Substitutions in a minibinder against a TetR family regulator

The target was a TetR family transcriptional regulator from Actinomycetes.

Target sequence: MLHRHFTDFDAFLAELILDRVRGIEDRTTTLRAAAGTGSVVDNLVDALQDLFGPVTVAIVALITFRDGLRARLREAGLTGIPLAMQGTAMIAAYLTAERKLRRLAGDADIDTLAPTLVGAGHLLFADRTIAPPQTAAVRKMVTTVIAGALRPLPS

Starting binder sequence: SKEEKKEKFKRKKEKVMKRLDKVEKEVDSLIEKIKDDEEFKKLYEDLKDLKKFIEVLRSDLEKVEGNVGFPEAIDEILDLIEKYLKSVKEEIS

Predicted structure:
């Protein structure tokens, strides 16, 4: 019985997705530790490229047509776009750390910025005609989204 | 250095491309072995979808020019695929 479940492709795919979800806590710790170093834009670009790497995009291409996979993910508490909720929490935690360090404006609306970055990131990476996007395209999107929240330094 | 990072990325990309080729040949061999076997019809369809998944990974890797984490992510996926294929081979032997 257990050996047949082990050869089930939807079980394999679900395990792969759940393993990546569990890994987001470690990635969140790493990203938060980067707060105060480098540029906010570059740290966000790196985080989005890691979150929406080829594994995530390739999996989304298969989820649409595999009812068994979607059912298994729902049973594990995952709905919609894989990693989106966990990725939003990761980005929010990082932006909160940067706001505390005053690298973002004190009134930066992180509850809107984080899901905006993740949603726009998902759309950019999901376009298979030019995917994966060039780093410059990801950087342009991030810069545009967070420009109003960056804390200018007195010159 | 920037040139050193570019060479390291190129070498890793080439290594992962070769590994993708090896895994894809393994999948093709399994598909051929079971293609006319009614007992393994579902497995046959699953292996065809796995082949399409590998093709997407290859296409994306071919297009990437400087994301240092990208080939490592595919390497990790290939570890899991090989574990799955080991189970498949045990099932059909």
């Amino acid at each position: 019985m257990l050996h047949r479940h082990f050869t089930d492709f939807d079980a394999f795919l679900a395990e792969l997705i759940l393993d990546r979800v569990r890994g987001i806590e470690d990635r969140t710790t790493t990203l938060r530790a980067a707060a105060g170093t480098g540029s906010v834009v570059d740290n966000l670009v790196d985080a989005l490229q890691d979150l929406f790497g080829p594994v995530t995009v390739a999996i989304v291409a298969l989820i649409t047509f595999r009812d068994g996979l979607r059912a298994r993910l729902r049973e594990a508490g995952l709905t919609g776009i894989p990693l989106a909720m966990q990725g939003t929490a990761m980005i929010a935690a990082y932006l909160t750390a940067e706001r505390k360090l005053r690298r973002l404006a004190g009134d930066a609306d992180i509850d809107t910025l984080a899901p905006t970055l993740v949603g726009a990131g998902h759309l950019l990476f999901a376009d298979r005609t030019i995917a994966p996007p060039q780093t410059a395209a990801v950087r342009k999107m991030v810069t545009t989204v967070i420009a109003g929240a960056l804390r200018p330094l007195p010159s | 250095s920037k040139e050193e990072k570019k060479e390291k990325f190129k070498r890793k990309k080439e290594k992962v491309m070769k590994r993708l080729d090896k895994v894809e040949k393994e999948v093709d061999s399994l598909i051929e072995k079971i293609k006319d076997d009614e007992e393994f019809k579902k497995l046959y369809e699953d292996l065809k979808d796995l082949k399409k998944f590998i093709e997407v990974l290859r296409s994306d890797l071919e297009k990437v020019e400087g994301n240092v984490g990208f080939p490592e992510a595919i390497d990790e996926i290939l570890d899991l695929i090989e574990k799955y294929l080991k189970s498949v081979k045990e099932e059909i032997s």

Nothing here was measured experimentally; all structures and binding effects are computational predictions.

Round 1 combined A73V and I81E in the binder's third helix, and predicted affinity fell. Val73 sat more fully against the target's Val55 than alanine had, while Glu81, like isoleucine, only grazed the target's Phe12. Binder Ser87 gained a hydrogen bond to His5, but Tyr84 lost Thr7. Placing a charge near an aromatic ring may have been costly, although neither substitution was tested alone. Both were dropped.

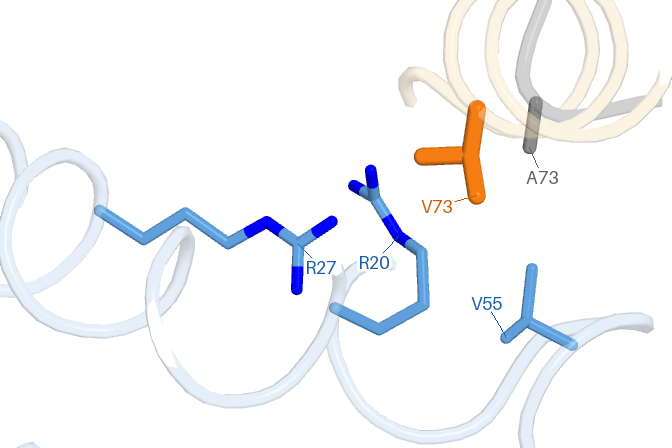
A73V near the target's Arg20, Arg27 and Val55, with the old side chain gray, the new one orange and target residues blue. Dashes in these pictures mark polar contacts in a single prediction; the text follows the consensus of the predictions, so the two can differ.

Round 2 tried V56L in the second helix, and predicted affinity held about level. Leucine rested on the target's Ala58 just as valine had, so its extra carbon found no new partner. Val56 stayed.

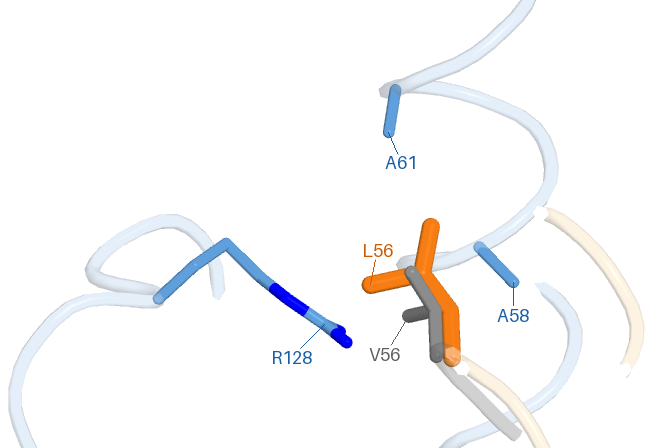
V56L beside the target's Ala58, Ala61 and Arg128.

S87A, in round 3, also performed about as well as the starting design in silico. Serine in the third helix had lain against the target's Phe6, whereas alanine only brushed Thr7. The serine contact apparently contributed little at this stage, and the substitution was not kept.

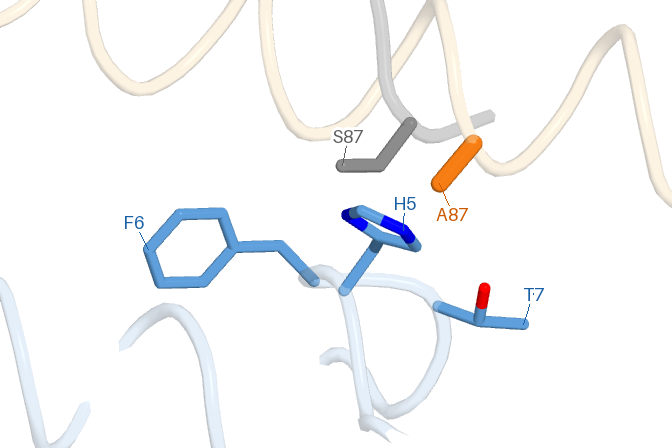
S87A beside the target's His5, Phe6 and Thr7.

Round 4 paired D46N with K63V in the second helix, and the variant underperformed in silico. Asp46 had touched the target's Phe9 and formed a salt bridge with Arg66, while Lys63 had skimmed Ala131 and Pro132. The variant could not be placed reliably, so its contacts were unknown. Neutral asparagine cannot form a salt bridge, which offered one possible reason. Neither change was retained.

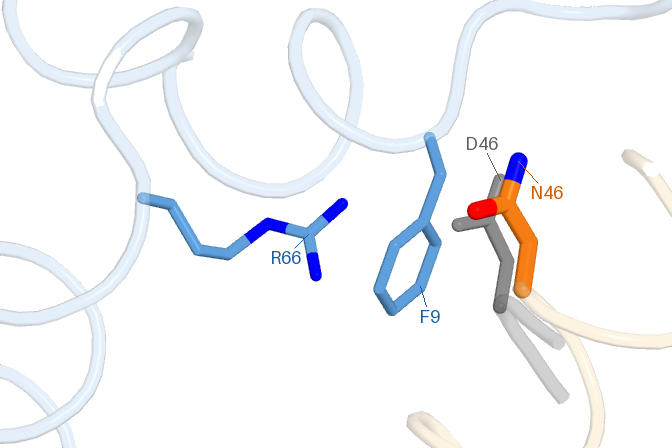
D46N with the target's Phe9 and Arg66.

With D46Y and V88D in round 5, predicted affinity fell, and the binder docked differently. Tyr46 lay against the target's Asp8, Phe9 and Phe12 but had no bridge to Arg66. In the third helix, Asp88 lost valine's faint contact with Thr7. The added aromatic surface may not have made up for the lost charge pair, though Asp88 could share the blame. The pair was discarded.

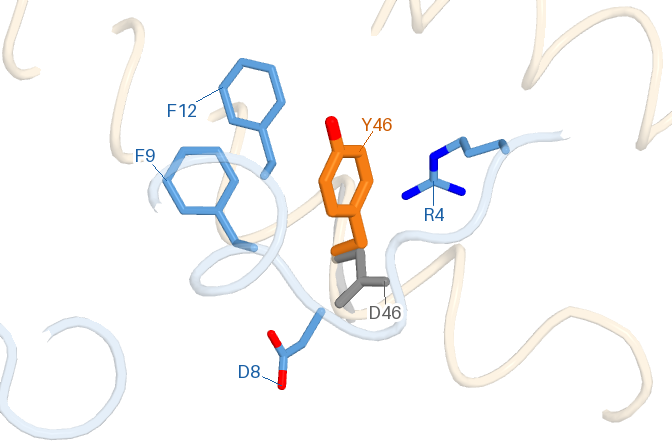
D46Y with the target's Arg4, Asp8, Phe9 and Phe12, the old binder laid onto the new pose.

Round 6 introduced L80I and V88E in the third helix, and predicted affinity fell sharply. Leu80 had nestled against the target's Phe12 and Leu16, and Val88 had been at the fringe of Thr7. No dependable binding arrangement emerged. Isoleucine's branch near the backbone or the new charge at 88 might have been responsible, and neither was adopted.

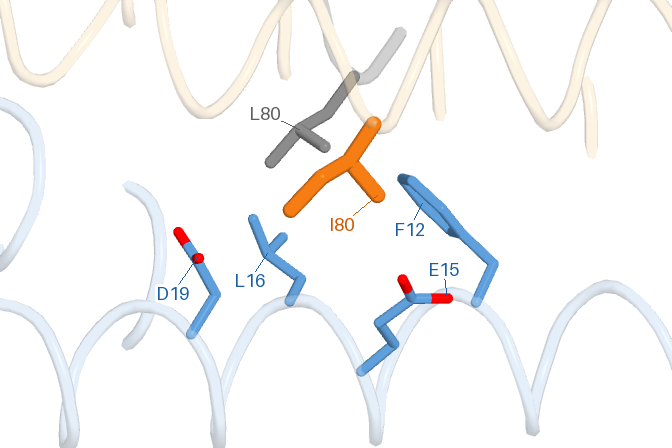
L80I with the target's Phe12, Glu15, Leu16 and Asp19.

Round 7 tested L80W alone, which outperformed the starting design in silico. Tryptophan kept leucine's contacts with the target's Phe12 and Leu16 and extended to Glu15 and Asp19. Its broad indole ring probably covered more of this helical surface, outweighing the loss of contact between binder Asp49 and Phe9. This variant became the working design.

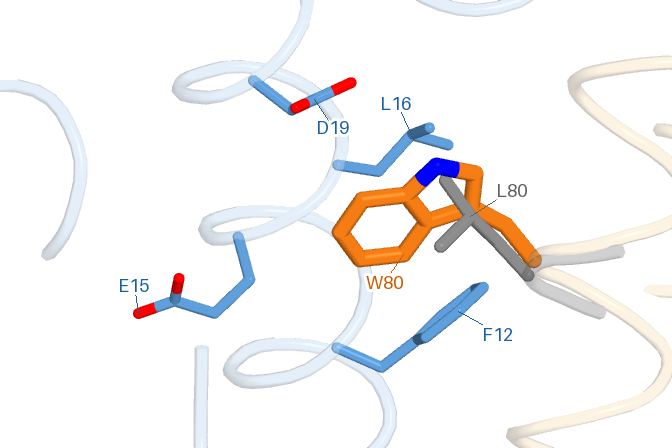
L80W against the target's Phe12, Glu15, Leu16 and Asp19.

In round 8, D49L in the second helix badly underperformed the working design in silico. Leucine reached the target's Phe9 but gave up aspartate's salt bridge to Arg66. The binder shifted, its Asp46 also lost Arg66, and its Phe53 left Ile59. The two aspartates seemed to anchor the helix in a way that a nonpolar contact could not replace, so Asp49 stayed.

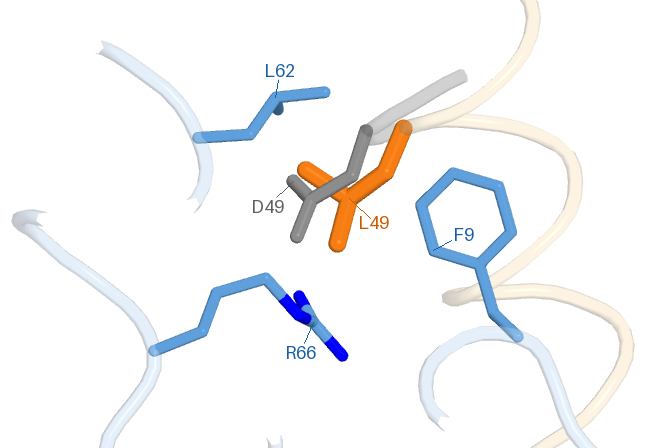
D49L with the target's Phe9, Leu62 and Arg66.

Round 9 made the conservative substitution D46E, and predicted affinity dropped steeply. Glutamate still touched the target's Phe9 and hydrogen-bonded to its backbone, but it lost Arg66 and lay against the negatively charged Asp8. The longer side chain apparently traded attraction for repulsion, showing that reach can matter as well as charge. Asp46 was retained.

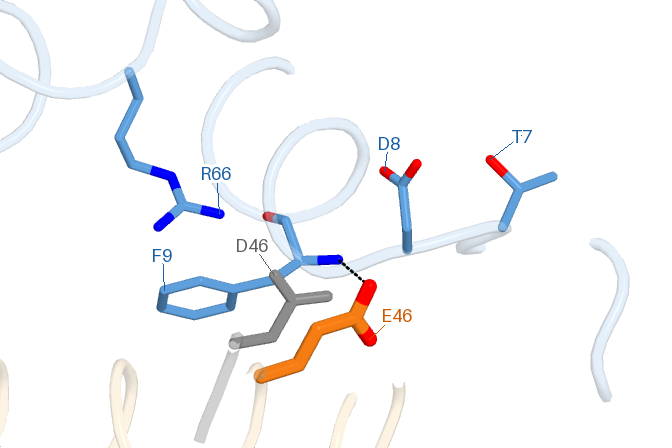
D46E with the target's Thr7, Asp8, Phe9 and Arg66.

L50V followed in round 10, with a large fall in predicted affinity. Valine touched the target's Phe9 as leucine had, and binder Asp49 gained Leu62, so the contacts did not explain the result. Valine is shorter and less favorable in helices, which might have weakened the second helix or its fit. Leu50 remained.

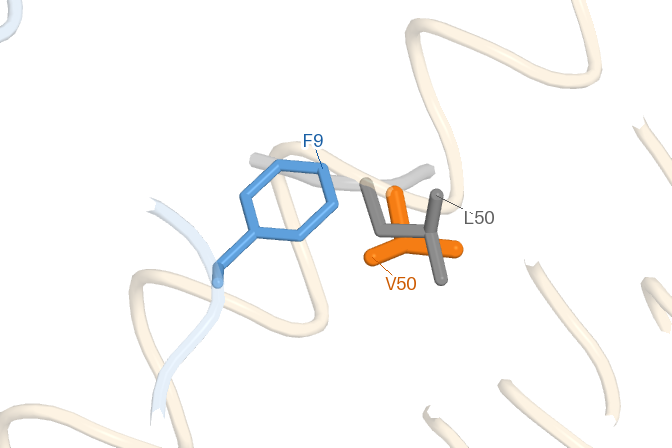
L50V beside the target's Phe9.

Round 11 combined D60Q in the second helix with E91Q in the third, and predicted affinity rose sharply. Asp60 had formed a salt bridge with the target's Arg128 and touched Pro132. Gln60 instead hydrogen-bonded to the Arg128 backbone and lay against Pro54, Val57 and Pro132. Gln91 only brushed Phe6 and Thr7, where glutamate had rested on Thr7. Elsewhere, binder Asp49 gained Phe9 and Leu62, Val56 gained Val57, and Ser87 lost Phe6.

A neutral amide plausibly suited the site around position 60, since it can sit among nonpolar side chains while donating a hydrogen bond to a backbone carbonyl. Neither substitution was isolated, however, so the credit belonged to the pair. Both joined Trp80 in the working design.

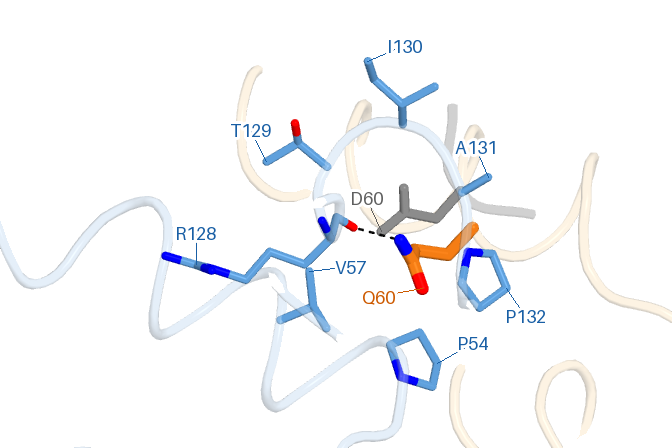
D60Q among the target's Pro54, Val57 and loop residues Arg128 to Pro132.

Q60K and V64L, in round 12, underperformed the working design by a wide margin in silico. Gln60 had bonded to the target's Arg128 backbone, and Val64, in a binder loop, had leaned on Pro132. The prediction gave no trustworthy placement for the variant. Lysine may have been repelled by Arg128, or leucine may have crowded the target's loop. Both were set aside.

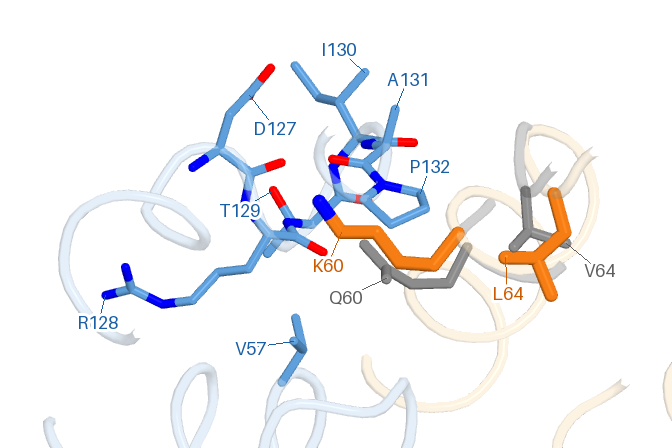
Q60K and V64L near the target's Val57 and Asp127 to Pro132, the variant laid onto the earlier design's pose.

Round 13 brought Q60L and Q91Y, and predicted affinity fell a long way. Leu60 kept the target's Pro54 but lost Val57, Pro132 and the backbone hydrogen bond, while Tyr91 settled on Thr7. The binder moved, and the contacts its Asp49 and Val56 had gained in round 11 disappeared. Nonpolar bulk at 60 seemed a poor replacement for an amide, though Tyr91 might have contributed. Both glutamines stayed.

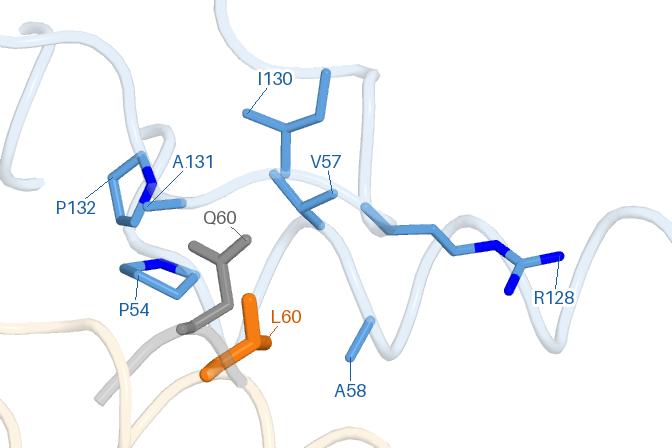
Q60L with the target's Pro54, Val57, Ala58, Arg128 and Ile130 to Pro132.

In round 14, W80Y strongly underperformed in silico. Tyrosine kept the target's Phe12, Leu16 and Asp19 and added a hydrogen bond to Asp19, but it lost Phe6 and Glu15, which tryptophan had covered in the working design. Binder Asp49 also lost Phe9 and Leu62. The breadth of the ring appeared to matter more than an extra polar bond, and Trp80 was kept.

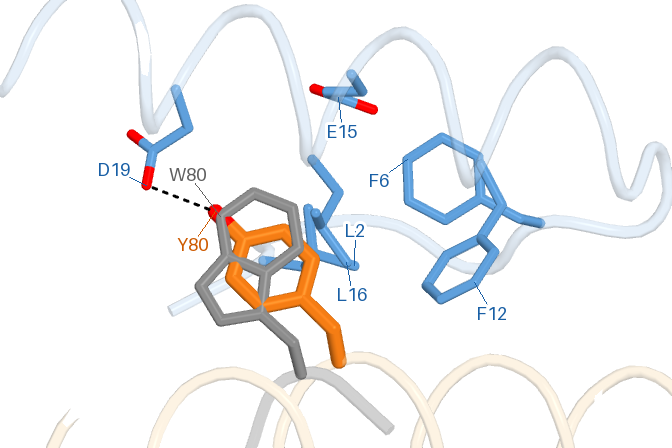
W80Y with the target's Leu2, Phe6, Phe12, Glu15, Leu16 and Asp19.

Round 15 joined Y84Q and Q91N in the third helix, and predicted affinity fell heavily. Tyr84 had sat among the target's Phe6, Phe9 and Phe12, whereas glutamine only skimmed His5 and Phe6. Asn91 made a hydrogen bond to His5, but the binder slid, pulling its Asp46 and Asp49 off Phe9. Removing a ring from this aromatic cluster was the likelier cause, though it was not tested separately. Neither substitution was carried forward.

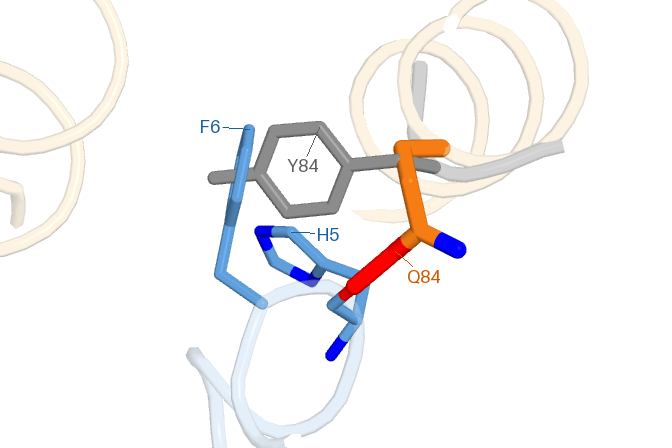
Y84Q with the target's His5 and Phe6, the old binder laid onto the new pose.

The best design overall was that of round 11, carrying D60Q, L80W and E91Q. It far outperformed the starting design in silico, and its interface was predicted with confidence.

Final binder sequence: SKEEKKEKFKRKKEKVMKRLDKVEKEVDSLIEKIKDDEEFKKLYEDLKDLKKFIEVLRSQLEKVEGNVGFPEAIDEILDWIEKYLKSVKEQIS

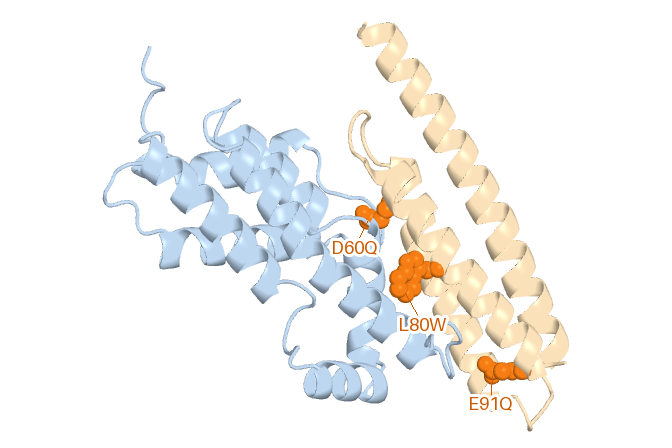
The final complex, with the target pale blue, the binder pale orange and side chains that differ from the start as orange spheres.

For this target, the predictions favored large aromatic side chains on the binder's third helix: tryptophan at 80 across the target's Phe12 to Asp19 surface, and tyrosine at 84 among Phe6, Phe9 and Phe12. On the second helix, they favored aspartates at 46 and 49 facing Arg66, leucine at 50 against Phe9, and glutamine at 60 reaching the Arg128 backbone, whose gain came together with glutamine at 91. Binder Phe53, Leu57, Phe70 and Ile77 supplied further nonpolar contact along the target's Pro54 to Leu62 stretch but were never varied. Positions 56 and 87 each tolerated a modest change.

The predictions disfavored giving up the Arg66 salt bridges, even with glutamate at 46, and shrinking the side chain at 50 or 80. On the weaker evidence of paired substitutions, they also argued against lysine or leucine at 60, losing the ring at 84, and acidic residues at 81 or 88.